Biochemist: The surface this antibody Fv covers is a helix and the neighbouring strands of a Ylxp-like protein from Clostridium.

The target sequence is: MIIGTAEIVIRISWANSLKEKRMVSRSILAKIKNKFNISVAEIENMDEHKKLTIGLCCVSNSTNKSNEIINEVINFIYDNTEGEVIDVFTEIL

The starting binder is: VH: DVKLQESGGGLVQPGGSLKLSCAASGFTFSDYGMSWVRQTPEKRLEWVAYINRAGDTTYYPDTVKGRFTISRDNAKNTLYLQMNSLKEDTAMYYCARGSSPKYRSGAMEVWGAGTTVTVSS VL: DIQMTQSPSSLSASLGGKVTITCKASQDIFNYLAWYQHKPGKGPRLLIHYTRVLRPGIPSRFSGSGSGRDYSFSISNLEPEDIATYYCLQYYDPYTFGGGTKLEIK

Numbering runs sequentially along each chain. What lies under the antibody?

Structural biologist: Light-chain CDR-L1 lies along the target's helix, around Asn67, Asn71 and Asn75, and CDR-L2 reaches across to strand residues Asp87 and Val88. Heavy-chain CDR-H3 covers the target's Phe89 and the acidic Glu7, Glu44 and Glu91. Every structure and binding effect here is computed, not measured. Each candidate is compared with the parent, the best design so far.

Biochemist: Light-chain Phe30 rests against the target's Asn67 and Glu68. Does arginine in place of Phe30 make the binder stick better?

Structural biologist: No, predicted binding is far worse, and the candidate has no reliable placement. Arginine might seem to suit Glu68, but a flat ring probably covers this helix better than a flexible, charged chain.

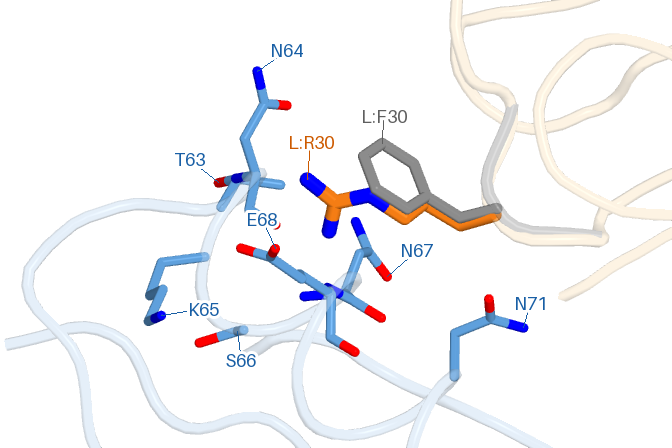
Light-chain arginine (orange) in place of Phe30 (gray), overlaid on the parent's pose, with target residues including Asn67 and Glu68 in blue. Only one of the repeated predictions is pictured each time, with dashes for its possible hydrogen bonds; the text follows the consensus of the predictions, so the two can differ.

Biochemist: How would you classify leucine in place of light-chain Phe30, with alanine in place of light-chain Val53, which touches the target's Asp87 and Val88?

Structural biologist: Predicted binding is sharply decreased, with no dependable pose. Both edits remove nonpolar surface, so either could be responsible.

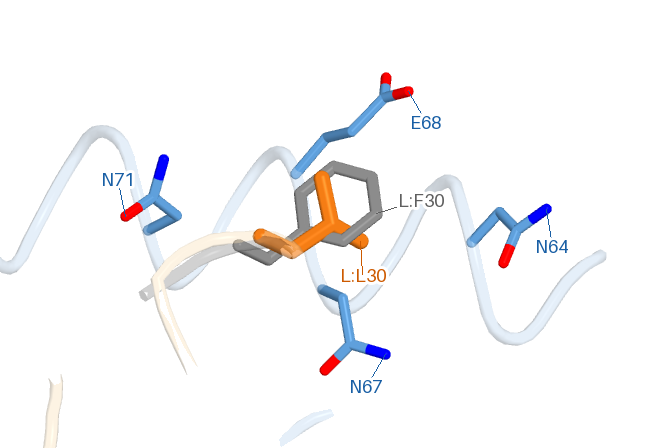
Leucine in place of light-chain Phe30, near target Asn67 and Glu68.

Biochemist: Light-chain Tyr50, in CDR-L2, hydrogen-bonds to the target's Asn71 and contacts Ile74 and Val88. Does isoleucine in its place make a better binder?

Structural biologist: No, it is predicted to be about the same, so the parent stays. Isoleucine keeps only the Val88 contact. Elsewhere, the light-chain Phe30 backbone bonds to target Asn71 and light-chain Arg52 pairs with target Asp79, which may compensate.

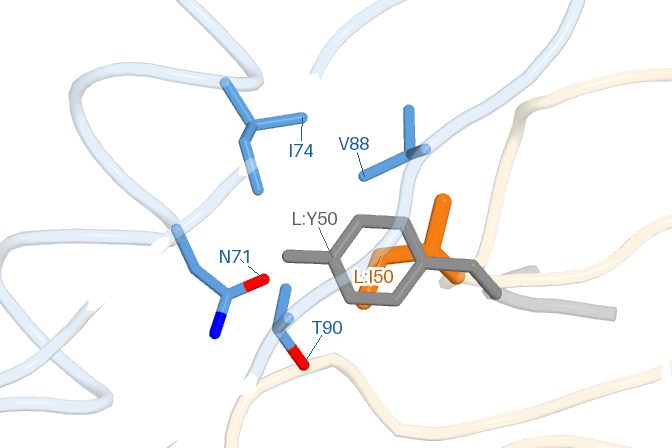
Isoleucine in place of light-chain Tyr50, near target Asn71, Ile74 and Val88.

Biochemist: Heavy-chain Lys102 forms salt bridges with the target's Glu7 and Glu44, while heavy-chain Arg104 grazes Glu91. Should arginine in place of Lys102, with tyrosine in place of Arg104, be avoided?

Structural biologist: Yes, predicted binding drops, and the pose is uncertain. Arginine keeps the charge but may fit between the glutamates less well than lysine. The tyrosine could equally be at fault.

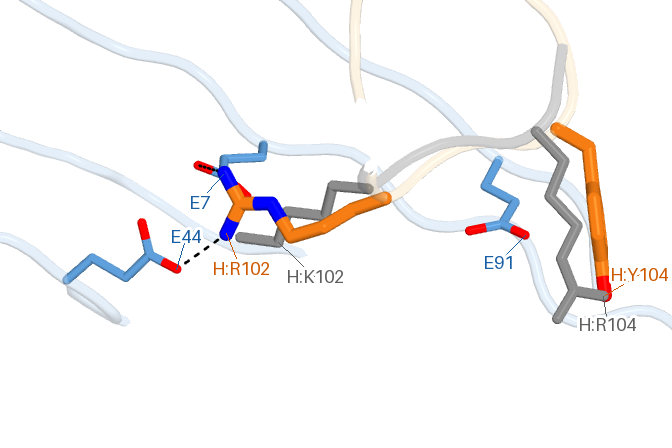
Heavy-chain arginine in place of Lys102 and tyrosine in place of Arg104, with target Glu7, Glu44 and Glu91.

Biochemist: Heavy-chain Tyr103 hydrogen-bonds to the target's Glu7 and lies against it, Phe89 and Glu91. Does glutamate in its place, with histidine in place of light-chain Phe30 on the helix, improve binding?

Structural biologist: No, the prediction is far worse, without a trustworthy pose. Glutamate brings acid to an acidic patch, but disturbing Phe30 might be enough by itself.

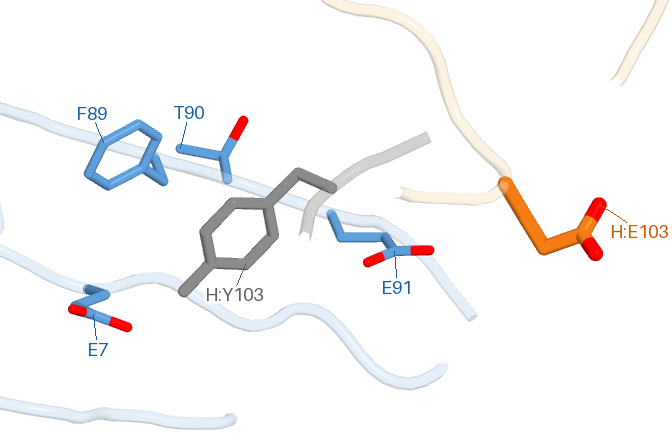
Glutamate in place of heavy-chain Tyr103, overlaid on the parent's pose beside target Glu7, Phe89 and Glu91.

Biochemist: Heavy-chain Ser100 touches the target's Phe89, and light-chain Tyr32 contacts and hydrogen-bonds to Asn67 and Thr90. What is the effect of asparagine in place of Ser100 with phenylalanine in place of Tyr32?

Structural biologist: Computed binding is decreased, and no pose is convincing. Phenylalanine lacks the hydroxyl for those bonds, and asparagine may crowd Phe89; the effects cannot be separated.

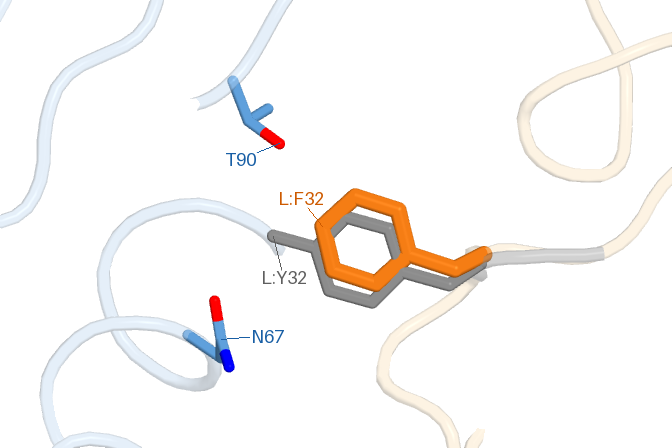
Phenylalanine in place of light-chain Tyr32, near target Asn67 and Thr90.

Biochemist: Does aspartate in place of heavy-chain Tyr103, the ring over the target's Glu7, Phe89 and Glu91, make a better binder?

Structural biologist: No, predicted binding is about level, and the parent stands. Aspartate only brushes Glu91, while heavy-chain Arg104 moves against that glutamate, perhaps compensating. So the ring appears dispensable here, and negative charge alone is a poor explanation for the glutamate candidate.

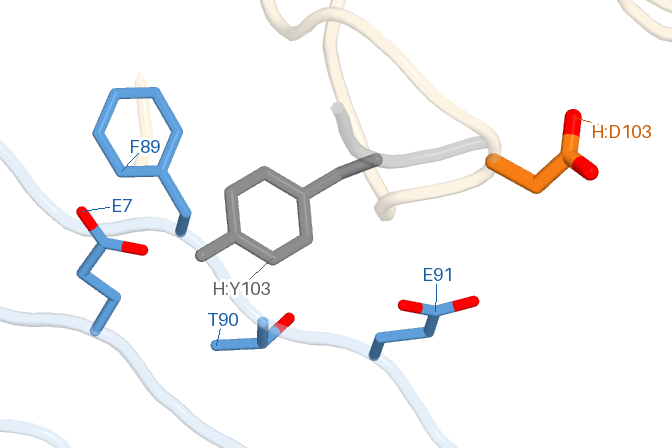
Aspartate in place of heavy-chain Tyr103, near target Glu7, Phe89 and Glu91.

Biochemist: Take phenylalanine in place of that same Tyr103, with glutamine in place of light-chain Asn31, which hydrogen-bonds to the target's Asn75. Should that be avoided?

Structural biologist: No, it boosts predicted binding and becomes the parent. Phe103 keeps the ring contacts without the bond to Glu7. The longer Gln31 retains the Asn75 bond and also reaches target Asn71. That reach may help, though neither edit is tested alone.

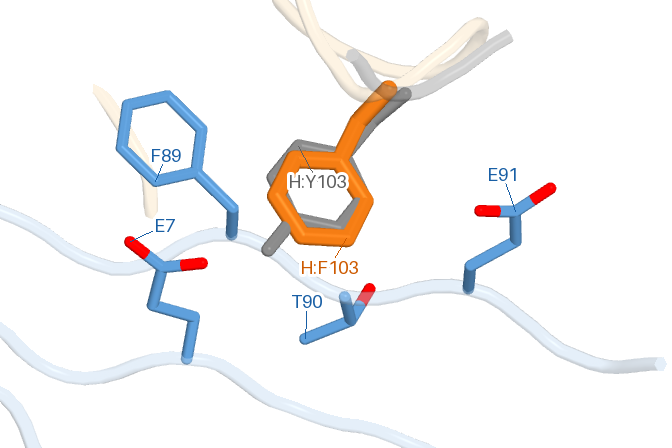
Phenylalanine in place of heavy-chain Tyr103, with target Glu7, Phe89 and Glu91.

Biochemist: Does isoleucine in place of heavy-chain Ser100, beside the target's Phe89, with serine in place of light-chain Tyr50, over Asn71, Ile74 and Val88, tighten binding?

Structural biologist: No, modelled binding is far worse, and the placement is unreliable. Serine probably leaves Ile74 and Val88 uncovered, and branched isoleucine may be too bulky at 100.

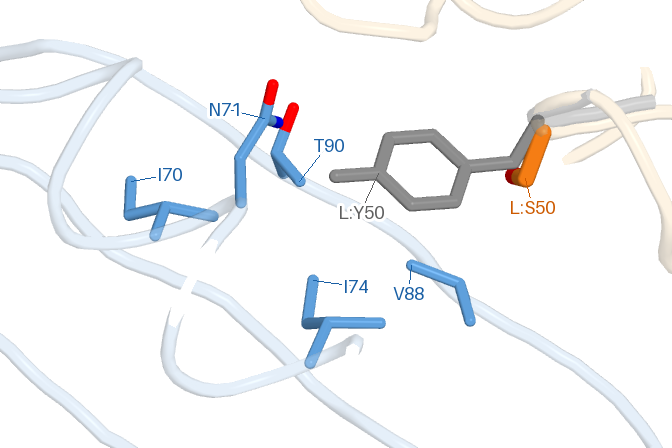
Serine in place of light-chain Tyr50, overlaid on the parent's pose near target Ile74 and Val88.

Biochemist: How do you classify proline in place of heavy-chain Lys102, partner of the target's Glu7 and Glu44, with phenylalanine in place of light-chain Tyr50, which bonds to Asn71?

Structural biologist: Greatly decreased in the prediction, with no settled pose. Proline removes the charge and constrains the CDR-H3 backbone, which seems more disruptive than losing a hydroxyl.

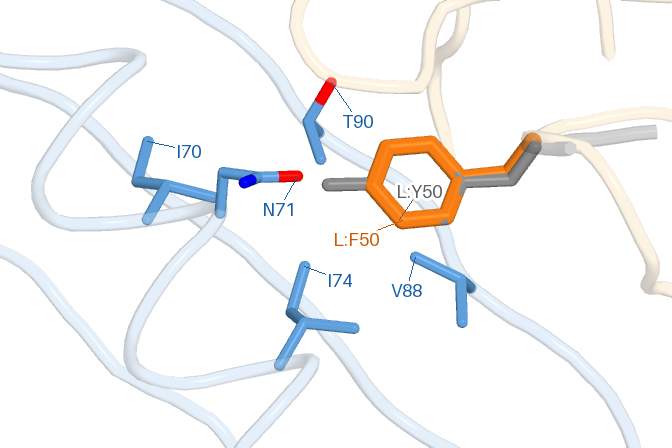
Phenylalanine in place of light-chain Tyr50, near target Asn71, Ile74 and Val88.

Biochemist: Now pair phenylalanine in place of light-chain Tyr50 with glutamine in place of light-chain Tyr32, which bonds to the target's Asn67 and Thr90. Is that a better binder?

Structural biologist: Yes, far better by prediction, and it is the new parent. Phe50 contacts target Ile74, Val88 and Thr90, Gln32 hydrogen-bonds to Thr90, and light-chain His49 gains contact with target Phe89. A slimmer polar residue at 32 may let the ring settle onto the nonpolar patch, though the credit belongs to the pair. This also points to proline as the previous candidate's problem.

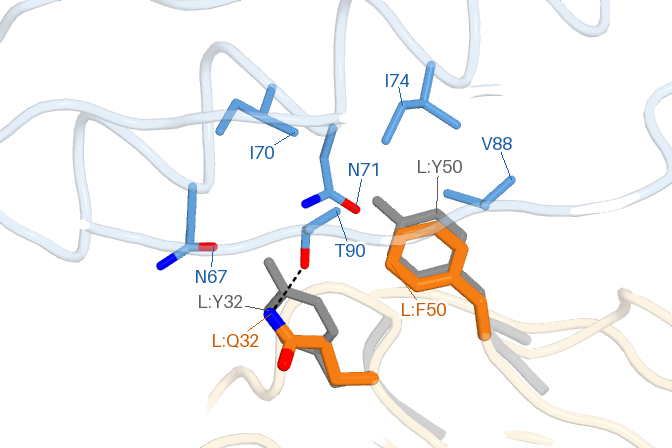
Light-chain phenylalanine in place of Tyr50 and glutamine in place of Tyr32, with target Asn67, Ile74, Val88 and Thr90.

Biochemist: In this parent, heavy-chain Arg104 forms a salt bridge with the target's Glu91 and bonds to the Ile92 backbone. Heavy-chain Arg53, in CDR-H2, has no lasting target contact. Should glutamate in place of Arg104, with lysine in place of Arg53, be avoided?

Structural biologist: No, predicted binding improves, and both edits carry forward. Glu104 bonds to Glu91 through its own backbone, Lys53 makes no steady contact, and light-chain His49 gains a bond to the target's Val88 backbone. These contacts do not readily explain a gain despite the lost salt bridge.

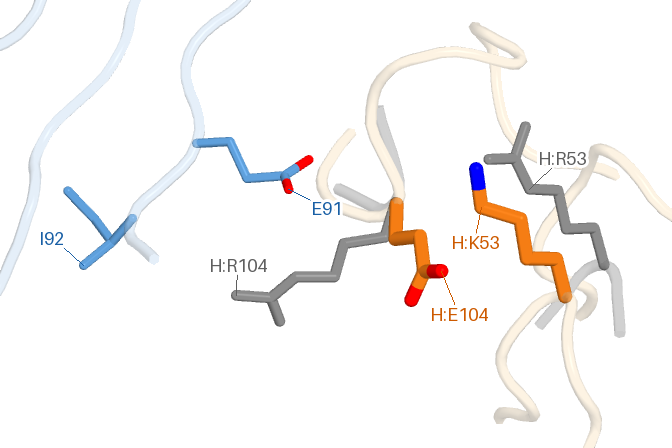
Heavy-chain glutamate in place of Arg104 and lysine in place of Arg53, with target Glu91 and Ile92.

Biochemist: Heavy-chain Ser99 skims the target's Phe89, and Ser100 sits against it. Does aspartate in place of Ser99, with glycine in place of Ser100, improve binding?

Structural biologist: No, it makes predicted binding worse. Both new residues only graze Phe89, and heavy-chain Glu104 loses its backbone bond to target Glu91. Glycine may loosen the loop, or the added acid may shift it.

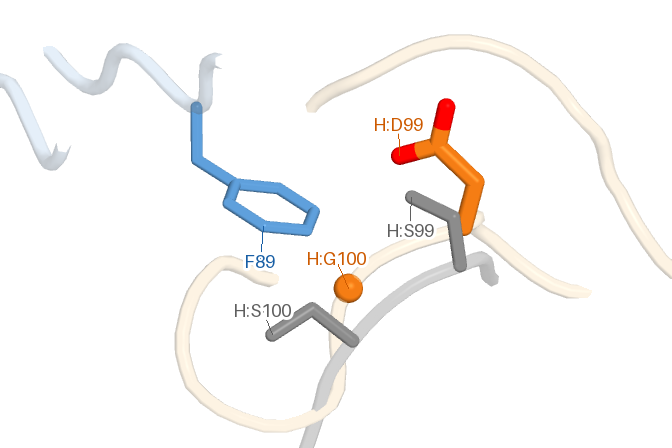
Heavy-chain glycine in place of Ser100 and aspartate in place of Ser99, beside target Phe89.

Biochemist: Light-chain Tyr92, in CDR-L3, touches the target's Thr63 and hydrogen-bonds to Asn64. How would you classify valine in its place?

Structural biologist: Predicted binding is increased, making this the parent. Valine itself just brushes target Asn67. Heavy-chain Ser105 gains contact with target Glu91 and light-chain Phe30 leans onto Asn71, while some other light-chain contacts lapse. Removing bulk at the edge may let the antibody seat better.

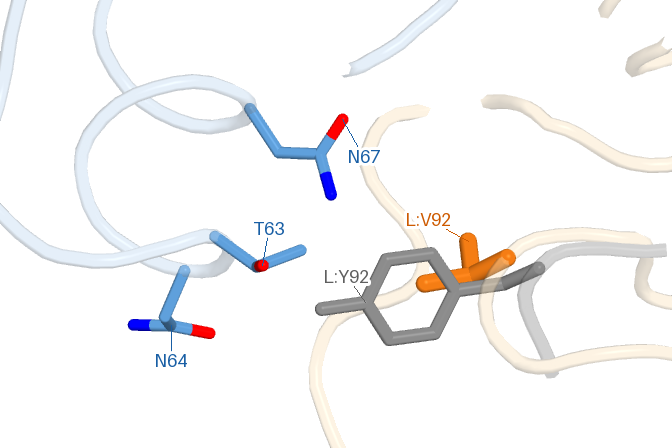
Valine in place of light-chain Tyr92, near target Thr63, Asn64 and Asn67.

Biochemist: Heavy-chain Phe103 covers the target's Glu7, Phe89 and Glu91, and light-chain Phe30 covers Asn67, Glu68 and Asn71. Does glycine in place of Phe103, with leucine in place of Phe30, make a better binder?

Structural biologist: No, a far worse one by prediction, with no credible pose. Since aspartate is tolerated at 103 in the starting design, I suspect the loss of Phe30, although glycine could also unsettle CDR-H3.

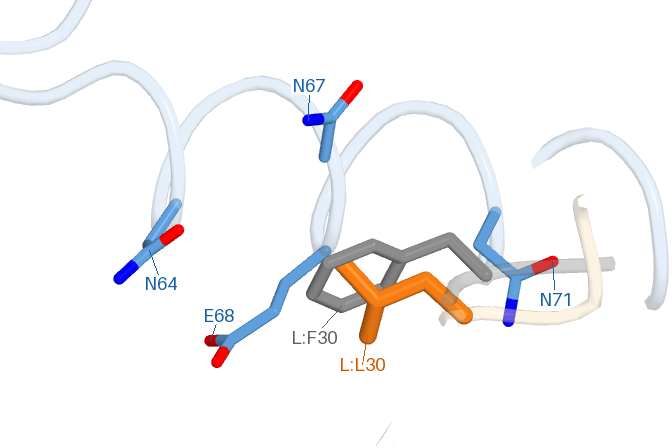
Leucine in place of light-chain Phe30, near target Asn67, Glu68 and Asn71.

Biochemist: Light-chain His49, a framework residue, hydrogen-bonds to the target's Asp87 and the Val88 backbone, and touches Phe89. Should methionine in its place be avoided?

Structural biologist: Yes, predicted binding drops. Methionine keeps the Phe89 contact but loses the hydrogen bonds, and heavy-chain Ser105 lets go of target Glu91. This site seems to need histidine's polar ring nitrogens.

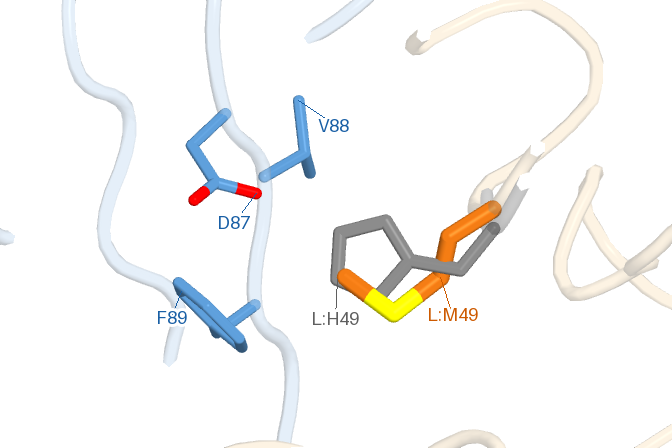
Methionine in place of light-chain His49, with target Asp87, Val88 and Phe89.

Biochemist: Which design comes out best overall?

Structural biologist: The candidate that introduces light-chain Val92, predicted to bind far better than the start, with a confidently modelled interface. It also carries light-chain Gln31, Gln32 and Phe50, and heavy-chain Lys53, Phe103 and Glu104.

Its sequence is: VH: DVKLQESGGGLVQPGGSLKLSCAASGFTFSDYGMSWVRQTPEKRLEWVAYINKAGDTTYYPDTVKGRFTISRDNAKNTLYLQMNSLKEDTAMYYCARGSSPKFESGAMEVWGAGTTVTVSS VL: DIQMTQSPSSLSASLGGKVTITCKASQDIFQQLAWYQHKPGKGPRLLIHFTRVLRPGIPSRFSGSGSGRDYSFSISNLEPEDIATYYCLQYVDPYTFGGGTKLEIK

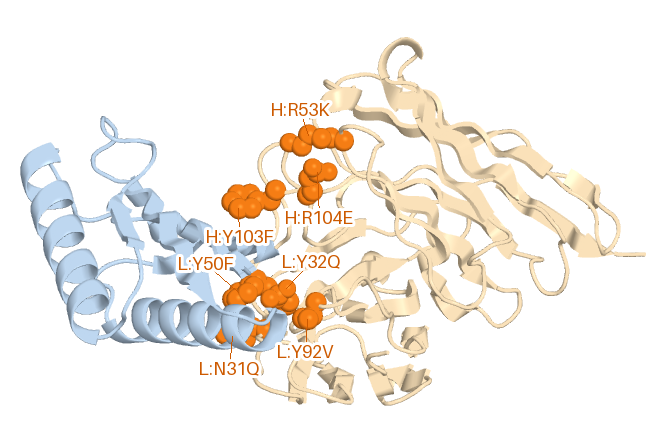
The final complex, with the target pale blue, the binder pale orange and side chains that differ from the start as orange spheres.

Biochemist: What does this target want from a binder?

Structural biologist: Along the target's helix, the predictions favor phenylalanine at light-chain 30, since every candidate replacing it fares far worse. They favor glutamines at light-chain 31 and 32, which in the final model bond to target Asn71, Asn75 and Asn67, and valine over tyrosine at light-chain 92. The target's Ile74 and Val88 suit a nonpolar side chain at light-chain 50, best as phenylalanine paired with Gln32.

On the strands, they favor light-chain His49 bonding to target Asp87 and Val88, with light-chain Arg55, never varied, pairing with Asp87. In the heavy chain, they favor Ser100 against target Phe89 and Lys102 between Glu7 and Glu44, though the evidence comes from paired edits. Phenylalanine suits heavy-chain 103, and 104 need not be positive.

They argue against replacing light-chain Phe30, removing the hydrogen bonds of light-chain His49 and, more tentatively, putting proline or glycine at the CDR-H3 contact positions.